Q: The target is a bacterial aspartate aminotransferase: MVATILSNEALRAIWEQELTDMRQRIHRMRQLFVNTLQEKGAEQDFSFIINQNGMFSFSGLTKEQVLRLRDEFGVYAVNSGRVNVAGMTPDNMAPLCEAIVAVL
The starting nanobody, numbered sequentially rather than by antibody convention: EVQLAESGGGLVEPGGSLRLSCAASGRFSPFDGLGWGRQAPGKQRELVATIDVFGDKEYVDSVKGRFTISRDNAKNTVYLQMNSLKPEDTAVYYCNAERPGPGFFIEESWGQGTQVTVSS

Modelled complex:
């Protein structure tokens, strides 16, 4: 039965574990993202992304490059150049990085 | 829908301080990022400070060392402490919420804004 009444401390512990798991996955995706950009031939150094935190990163892309990603590749980032790292996975990483390298 | 309610704006002399508050409600997720943007007369709106679910903060260079963003997750409220205010900080300040959208997109929501005026 999942109707067990959890204390405020137990709910906090569950929440904190979920945050820890998410932070670790996002860190792994930041590393994979930077490595995959290098493997796909990016000449620019994107290693600064590894030092960023949170679910979103500033990519360093210009507004013109962001518009090309949308128009030419159907990859949607906001005009500021920030991207949703939480949406990155090992399966979608290669097409994403290929599109980014193409607009650099 | 997420709903964002700003307060705390006003008129202040150069060098003064203000604290902005923004309460988030409605379809707000604890994983959403919170932040503040501003729009000065004749300029485009710019993000000035963000804070994510992990408590990590980012600022634009023009406010670093003067502005501090903070978050109270129990109240779903974000604050912007603005110190050493300059006339150049005069703007409408908007609360911002950011959530993961489809794929790599960031879905943004903005409040109605609160006026901050810094003048002698």
């Amino acid at each position: 039965m999942v109707a067990t009444i959890l204390s405020n401390e137990a709910l906090r512990a569950i929440w904190e574990q979920e945050l820890t798991d998410m932070r670790q996955r996002i860190h792994r995706m930041r590393q994979l993202f930077v490595n995959t950009l290098q493997e796909k031939g990016a000449e620019q150094d994107f290693s600064f992304i590894i030092n960023q935190n949170g679910m979103f990163s500033f990519s360093g892309l210009t507004k013109e490059q962001v518009l090309r990603l949308r128009d030419e590749f159907g990859v949607y980032a906001v005009n500021s150049g920030r991207v949703n790292v939480a949406g990155m996975t090992p399966d979608n990483m290669a097409p994403l990085c290929e599109a980014i390298v193409a607009v650099l | 829908e997420v709903q964002l309610a700003e307060s705390g704006g006003g008129l202040v002399e150069p060098g003064g301080s203000l604290r902005l508050s923004c309460a988030a409600s409605g379809r707000f997720s604890p994983f959403d990022g919170l932040g503040w943007g501003r729009q000065a007369p004749g300029k485009q709106r710019e993000l000035v400070a963000t804070i994510d679910v992990f408590g990590d903060k980012e600022y634009v260079d023009s406010v670093k060392g003067r502005f501090t963003i903070s978050r109270d997750n129990a109240k779903n409220t974000v604050y912007l402490q603005m110190n050493s205010l300059k006339p150049e900080d005069t703007a409408v300040y908007y609360c911002n919420a950011e959530r993961p959208g489809p794929g790599f997109f960031i879905e943004e929501s903005w409040g109605q804004g609160t006026q901050v005026t810094v003048s002698s």

A: Every structure and binding outcome here is predicted from modelled complexes, not measured.

Q: Is the binder's F104P+F105N a predicted gain, loss or neutral change for binding?

A: A gain, so it becomes the working design. In CDR3, proline keeps the backbone hydrogen bond to target N84 and the contact with L96, but leaves G87, M88 and N92. Asparagine hydrogen-bonds to the target's Y76 backbone, and binder positions 101 and 105 gain backbone bonds to target N84. Loop fit may matter more than aromatic bulk, though neither swap can be credited alone.

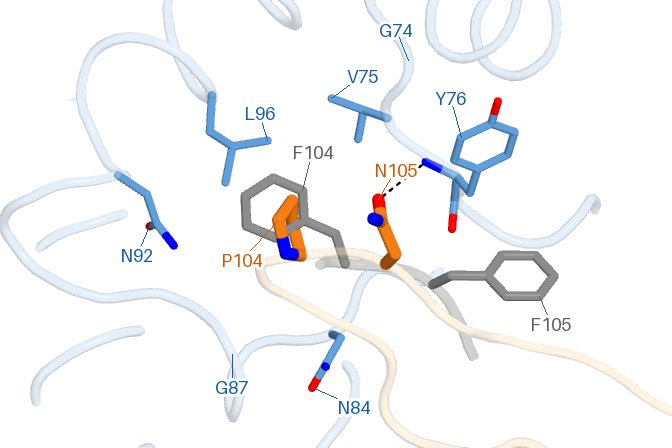
F104P+F105N near target Y76, N84 and L96, with old side chains gray, new ones orange and target residues blue. These views use one predicted model apiece and draw its polar contacts as dashes; the discussion ignores those that don't recur across predictions.

Q: Is E58Q neutral for predicted binding?

A: No, it's beneficial, and it carries forward. This CDR2 glutamate has no lasting contact. Glutamine hydrogen-bonds to target R82 and the N53 backbone and rests against target F58, while binder L47 and T50 join the interface. An uncharged amide, able to both donate and accept hydrogen bonds, seems to suit this spot.

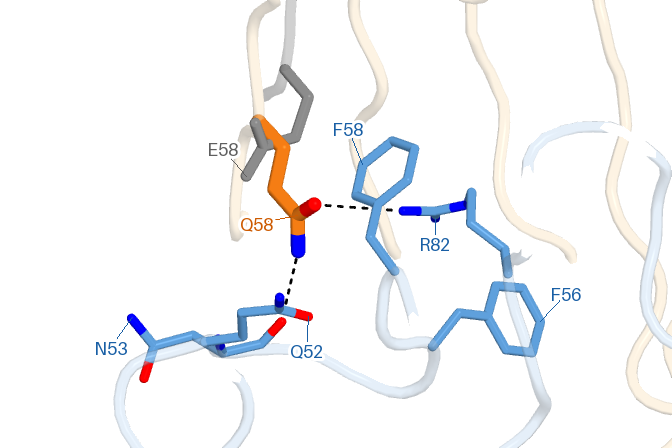
E58Q with target N53, F58 and R82.

Q: Is P100G+N105S likely to strengthen binding?

A: No, it probably weakens it. Serine keeps asparagine's contacts, but glycine gives up proline's packing against target M55 and F56, and binder G101 loses its bond to target N84. A floppier CDR3 could explain this, though the swaps aren't separated.

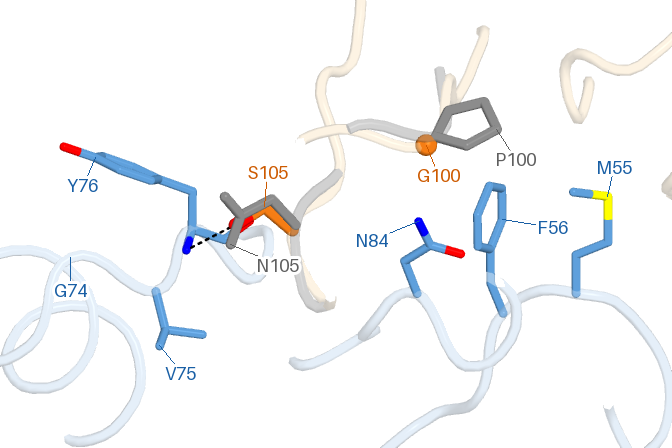
P100G+N105S with target M55, F56, Y76 and N84.

Q: Say whether D52Y raises predicted binding.

A: It doesn't; it lowers it sharply. The CDR2 aspartate hydrogen-bonds to the target's M55 backbone. Tyrosine reaches target F56 and R82 instead, and binder L47 and T50 lose contacts. The ring may be too bulky here.

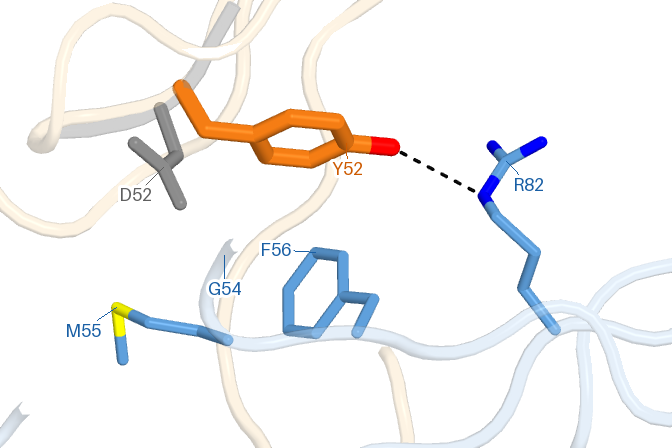
D52Y with target M55, F56 and R82.

Q: In the model, does Q58D+G103T tighten or loosen the complex?

A: It loosens it. The shorter, charged aspartate loses glutamine's hydrogen bonds and only grazes target F58. In CDR3, threonine trades glycine's bond to target N84 for contacts with G87 and M88. Either change could be responsible.

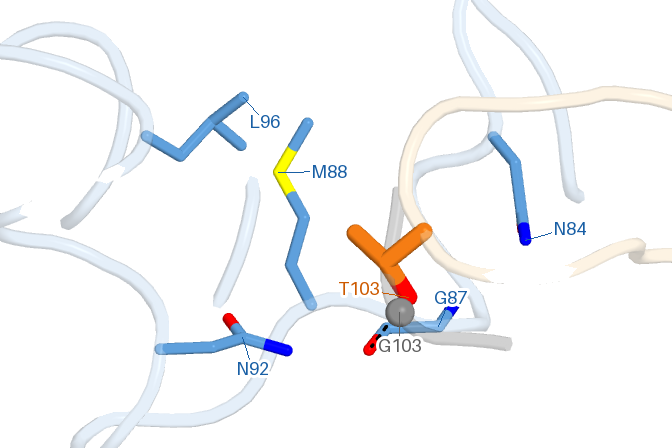
G103T with target N84, G87 and M88.

Q: Assume G101L is introduced. Is binding predicted to drop?

A: No, it's predicted to rise, and the swap stays. The backbone bond to target N84 persists, and binder P104 now touches target M88. Leucine adds no packing of its own, so it may help by restricting CDR3's shape.

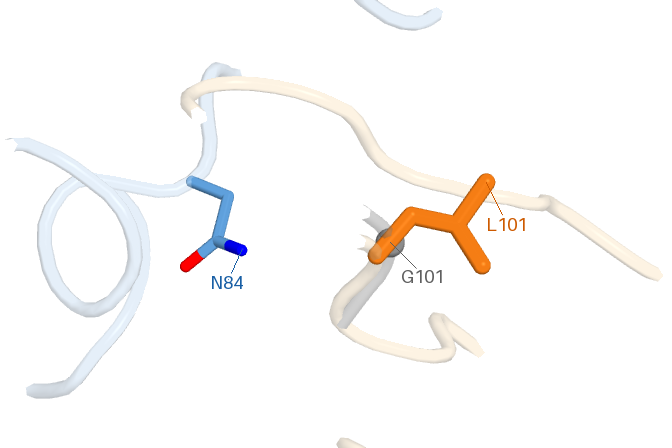
G101L beside target N84.

Q: How would you label F54L for predicted binding: gain, loss or neutral?

A: Neutral, so the working design keeps phenylalanine. Its CDR2 ring lies against the target's helical L19, M22, R23 and I26. Leucine loses L19 and I26 but holds the others, so a smaller hydrophobic side chain apparently suffices.

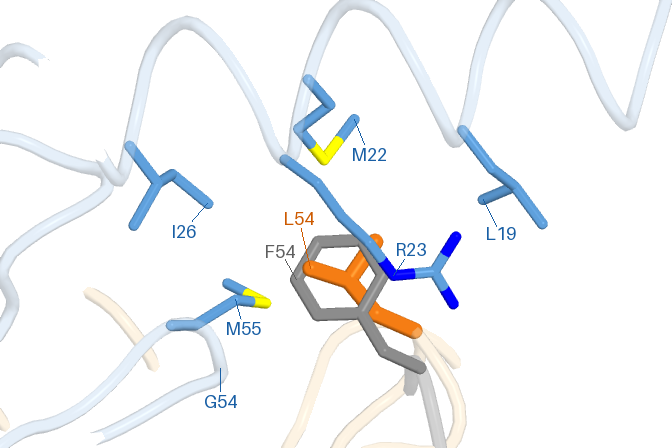
F54L with target L19, M22, R23 and I26.

Q: Is F31L+D56N a neutral change in the model?

A: No, it's strongly detrimental. In CDR1, leucine keeps target M22 but loses phenylalanine's contact with W15. In CDR2, asparagine loses aspartate's salt bridge to target R23 and its bond to the G54 backbone. Two sites suffer together, so their shares are unclear.

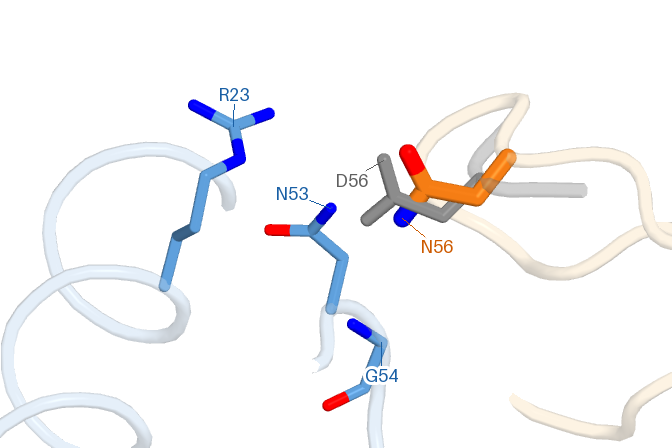
D56N with target R23, N53 and G54.

Q: Is D56E likely to strengthen binding?

A: No, it's probably neutral, and it isn't kept. Glutamate still lies against target N53 and G54, but loses the R23 salt bridge and the G54 hydrogen bond. Those bonds look dispensable, at least while the negative charge remains.

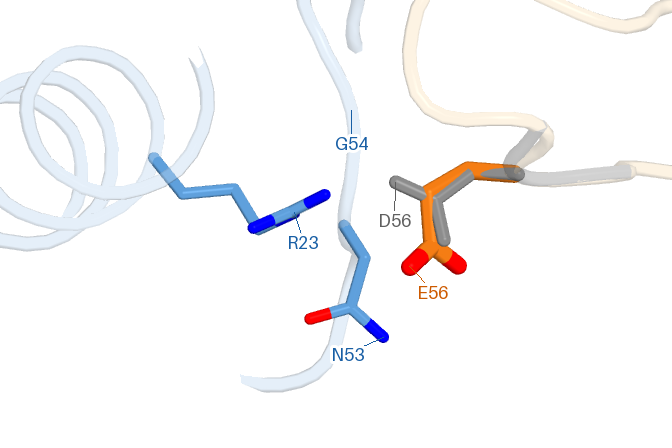
D56E with target R23, N53 and G54.

Q: Does F31S+Q58E raise predicted binding?

A: It doesn't; it lowers it greatly. Small, polar serine abandons target W15 and M22, while glutamate loses target F58 and R82. Stripped hydrophobic packing and the reversal of a favorable swap may both contribute.

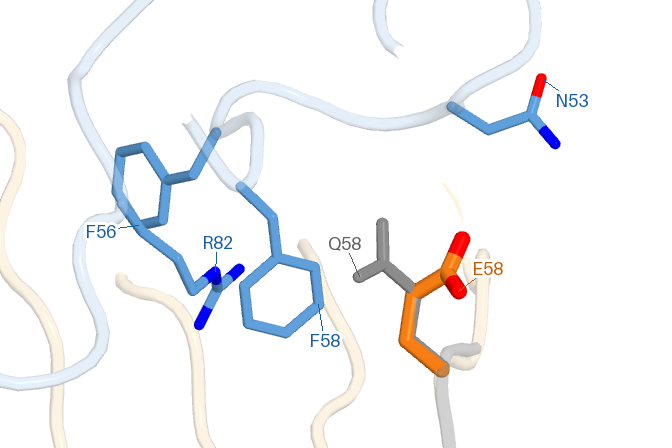
Q58E with target N53, F58 and R82.

Q: Does F54L+N105E tighten or loosen the modelled complex?

A: It loosens it. Leucine covers less of the target than phenylalanine. Glutamate keeps the bond to target Y76, but position 105 loses its backbone bond to N84. Since F54L alone is neutral, suspicion falls on the glutamate or the combination.

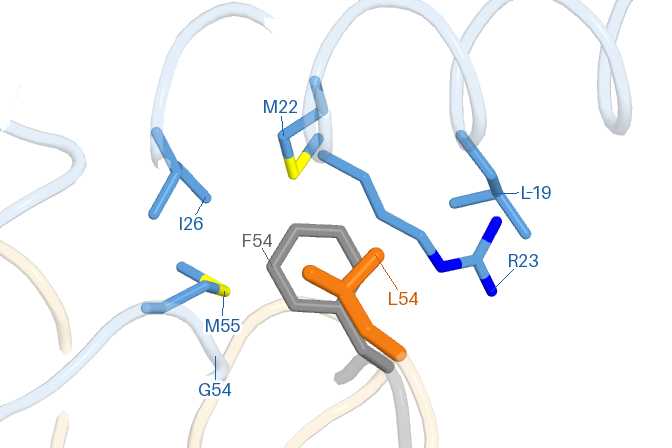
F54L with target L19, M22, R23 and I26.

Q: With F54L+Q58E, is binding predicted to drop?

A: Yes, it's predicted to drop. Leucine keeps all of phenylalanine's partners except target I26, whereas glutamate lets go of target F58 and R82. That fits the earlier preference for glutamine at binder position 58.

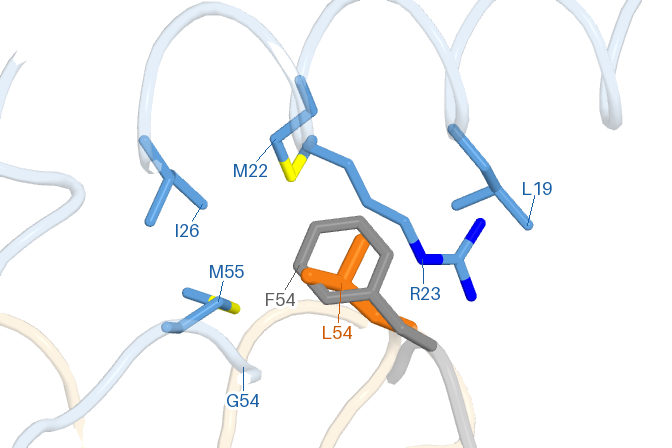
F54L among target L19, M22, R23, I26 and M55.

Q: Label D56I+P104R as a predicted gain, loss or neutral change.

A: A large loss. The model finds no reliable binding arrangement, so new contacts can't be read. The swaps remove an acid beside target R23 and put a long, charged side chain where proline meets hydrophobic target M88 and L96. Either might be disruptive.

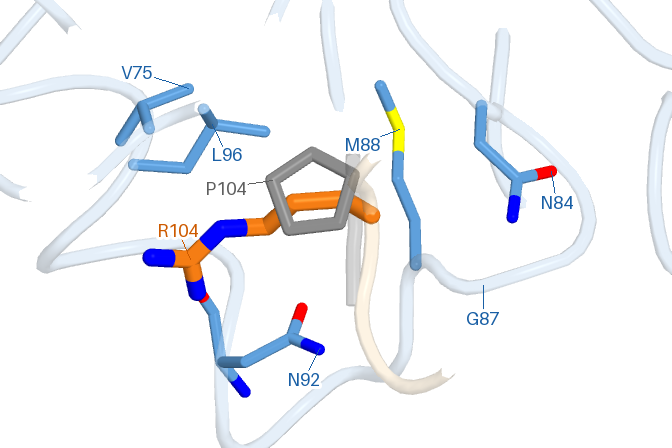
P104R with target N84, M88 and L96.

Q: Is F31Y+N105F neutral for predicted binding?

A: No, it's detrimental. Tyrosine preserves the packing on target W15 and M22. Phenylalanine touches target V75 and Y76, but the backbone of Y76 loses its bonds to binder positions 105 and 106. That may be the cost, though tyrosine's effect isn't isolated.

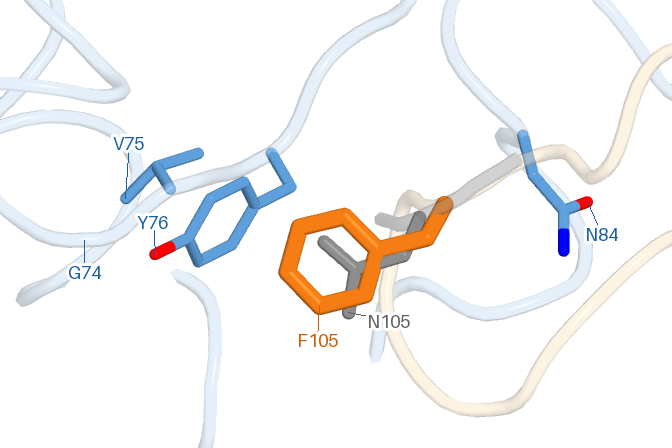
N105F with target V75, Y76 and N84.

Q: Is N105W likely to strengthen binding?

A: No, it probably weakens it. Tryptophan reaches target V75, A77 and L96 but forfeits asparagine's bonds to Y76 and N84. Extra hydrophobic contact apparently can't replace them.

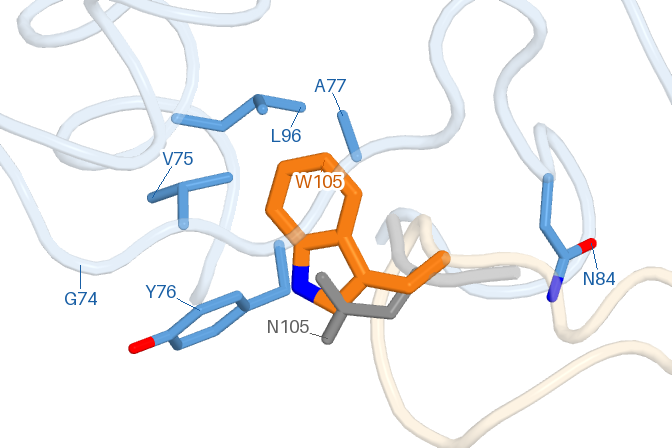
N105W with target V75, Y76, A77, N84 and L96.

Q: Say whether V53I+R99K raises predicted binding.

A: It does, and both swaps join the working design. In CDR2, isoleucine keeps valine's contact with target W15 but loses M55. Neither residue at CDR3 position 99 steadily touches the target. Binder Q58 gains a bond to the target's F56 backbone, but the contacts don't clearly explain the improvement.

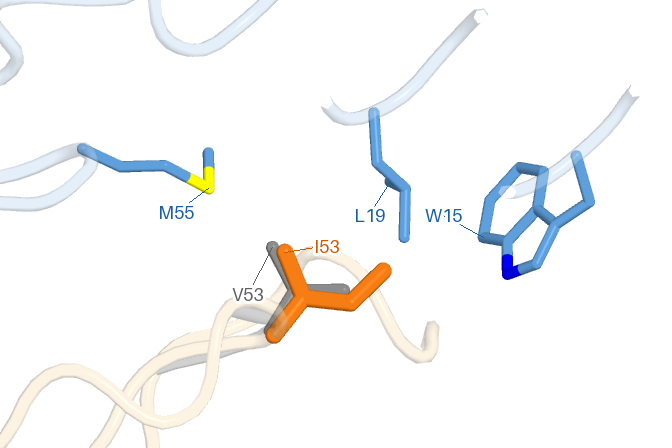
V53I with target W15, L19 and M55.

Q: In the model, does L101P+I106P tighten or loosen the complex?

A: It loosens it greatly, leaving no trustworthy arrangement. Both original residues make backbone hydrogen bonds, to target N84 and Y76 respectively, and I106 also packs against target F56, V78, R82, V83 and N84. Proline has no backbone hydrogen to donate and may distort the loop.

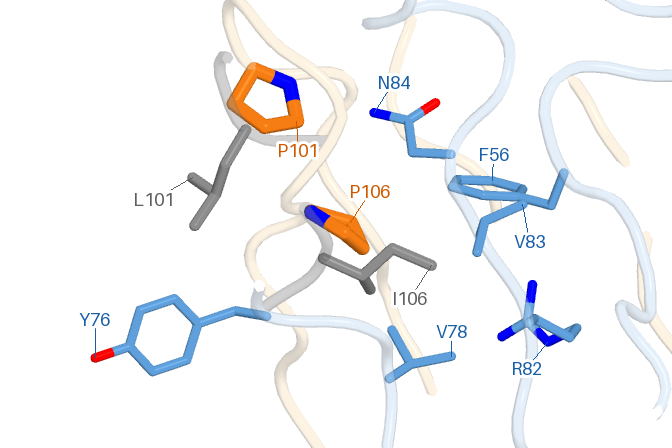
L101P+I106P with target F56, Y76, V78, R82 and N84.

Q: Suppose F31H+D56S is introduced. Is binding predicted to drop?

A: Yes, it's predicted to drop. Histidine loses target W15 and M22, and serine loses the R23 salt bridge and only brushes target N53 and G54. Lost packing, lost charge or both may be responsible.

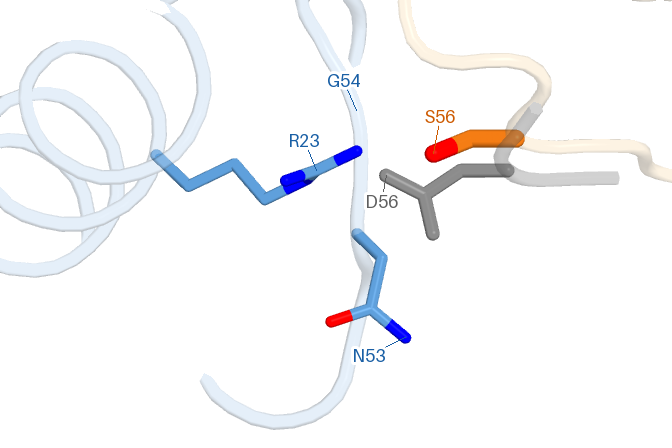
D56S with target R23, N53 and G54.

Q: Which design is best overall?

A: The one carrying V53I+E58Q+R99K+G101L+F104P+F105N, with a confidently modelled interface and far better predicted binding than the start: EVQLAESGGGLVEPGGSLRLSCAASGRFSPFDGLGWGRQAPGKQRELVATIDIFGDKQYVDSVKGRFTISRDNAKNTVYLQMNSLKPEDTAVYYCNAEKPLPGPNIEESWGQGTQVTVSS

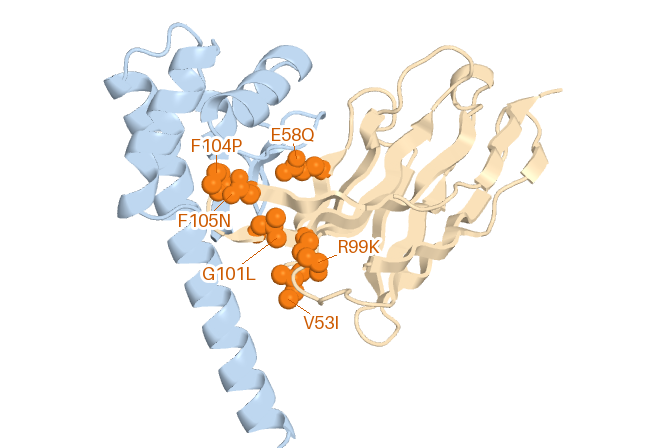
The final complex, with the target pale blue, the binder pale orange and changed side chains as orange spheres.

Q: What does this target want from a binder?

A: The predictions favor hydrophobic cover for the target's helix from W15 to I26, supplied by binder F31, I53 and F54, with leucine tolerated at 54. Beside it, they favor the binder's small D52 against the target's M55 backbone, an acid at binder 56 near target R23, and glutamine at binder 58 against target F58 and R82.

In CDR3, they favor a loop that hydrogen-bonds to target Y76 and N84, with leucine at 101, proline at 104 and asparagine at 105. The best design also keeps E98 paired with target R82, and P100 and I106 against target F56.

They disfavor tyrosine at binder 52, acids at 58 and large aromatics at 105. With less certainty, since these swaps come in pairs, they also argue against replacing F31, removing the charge at 56, glycine at 100 and prolines at 101 and 106.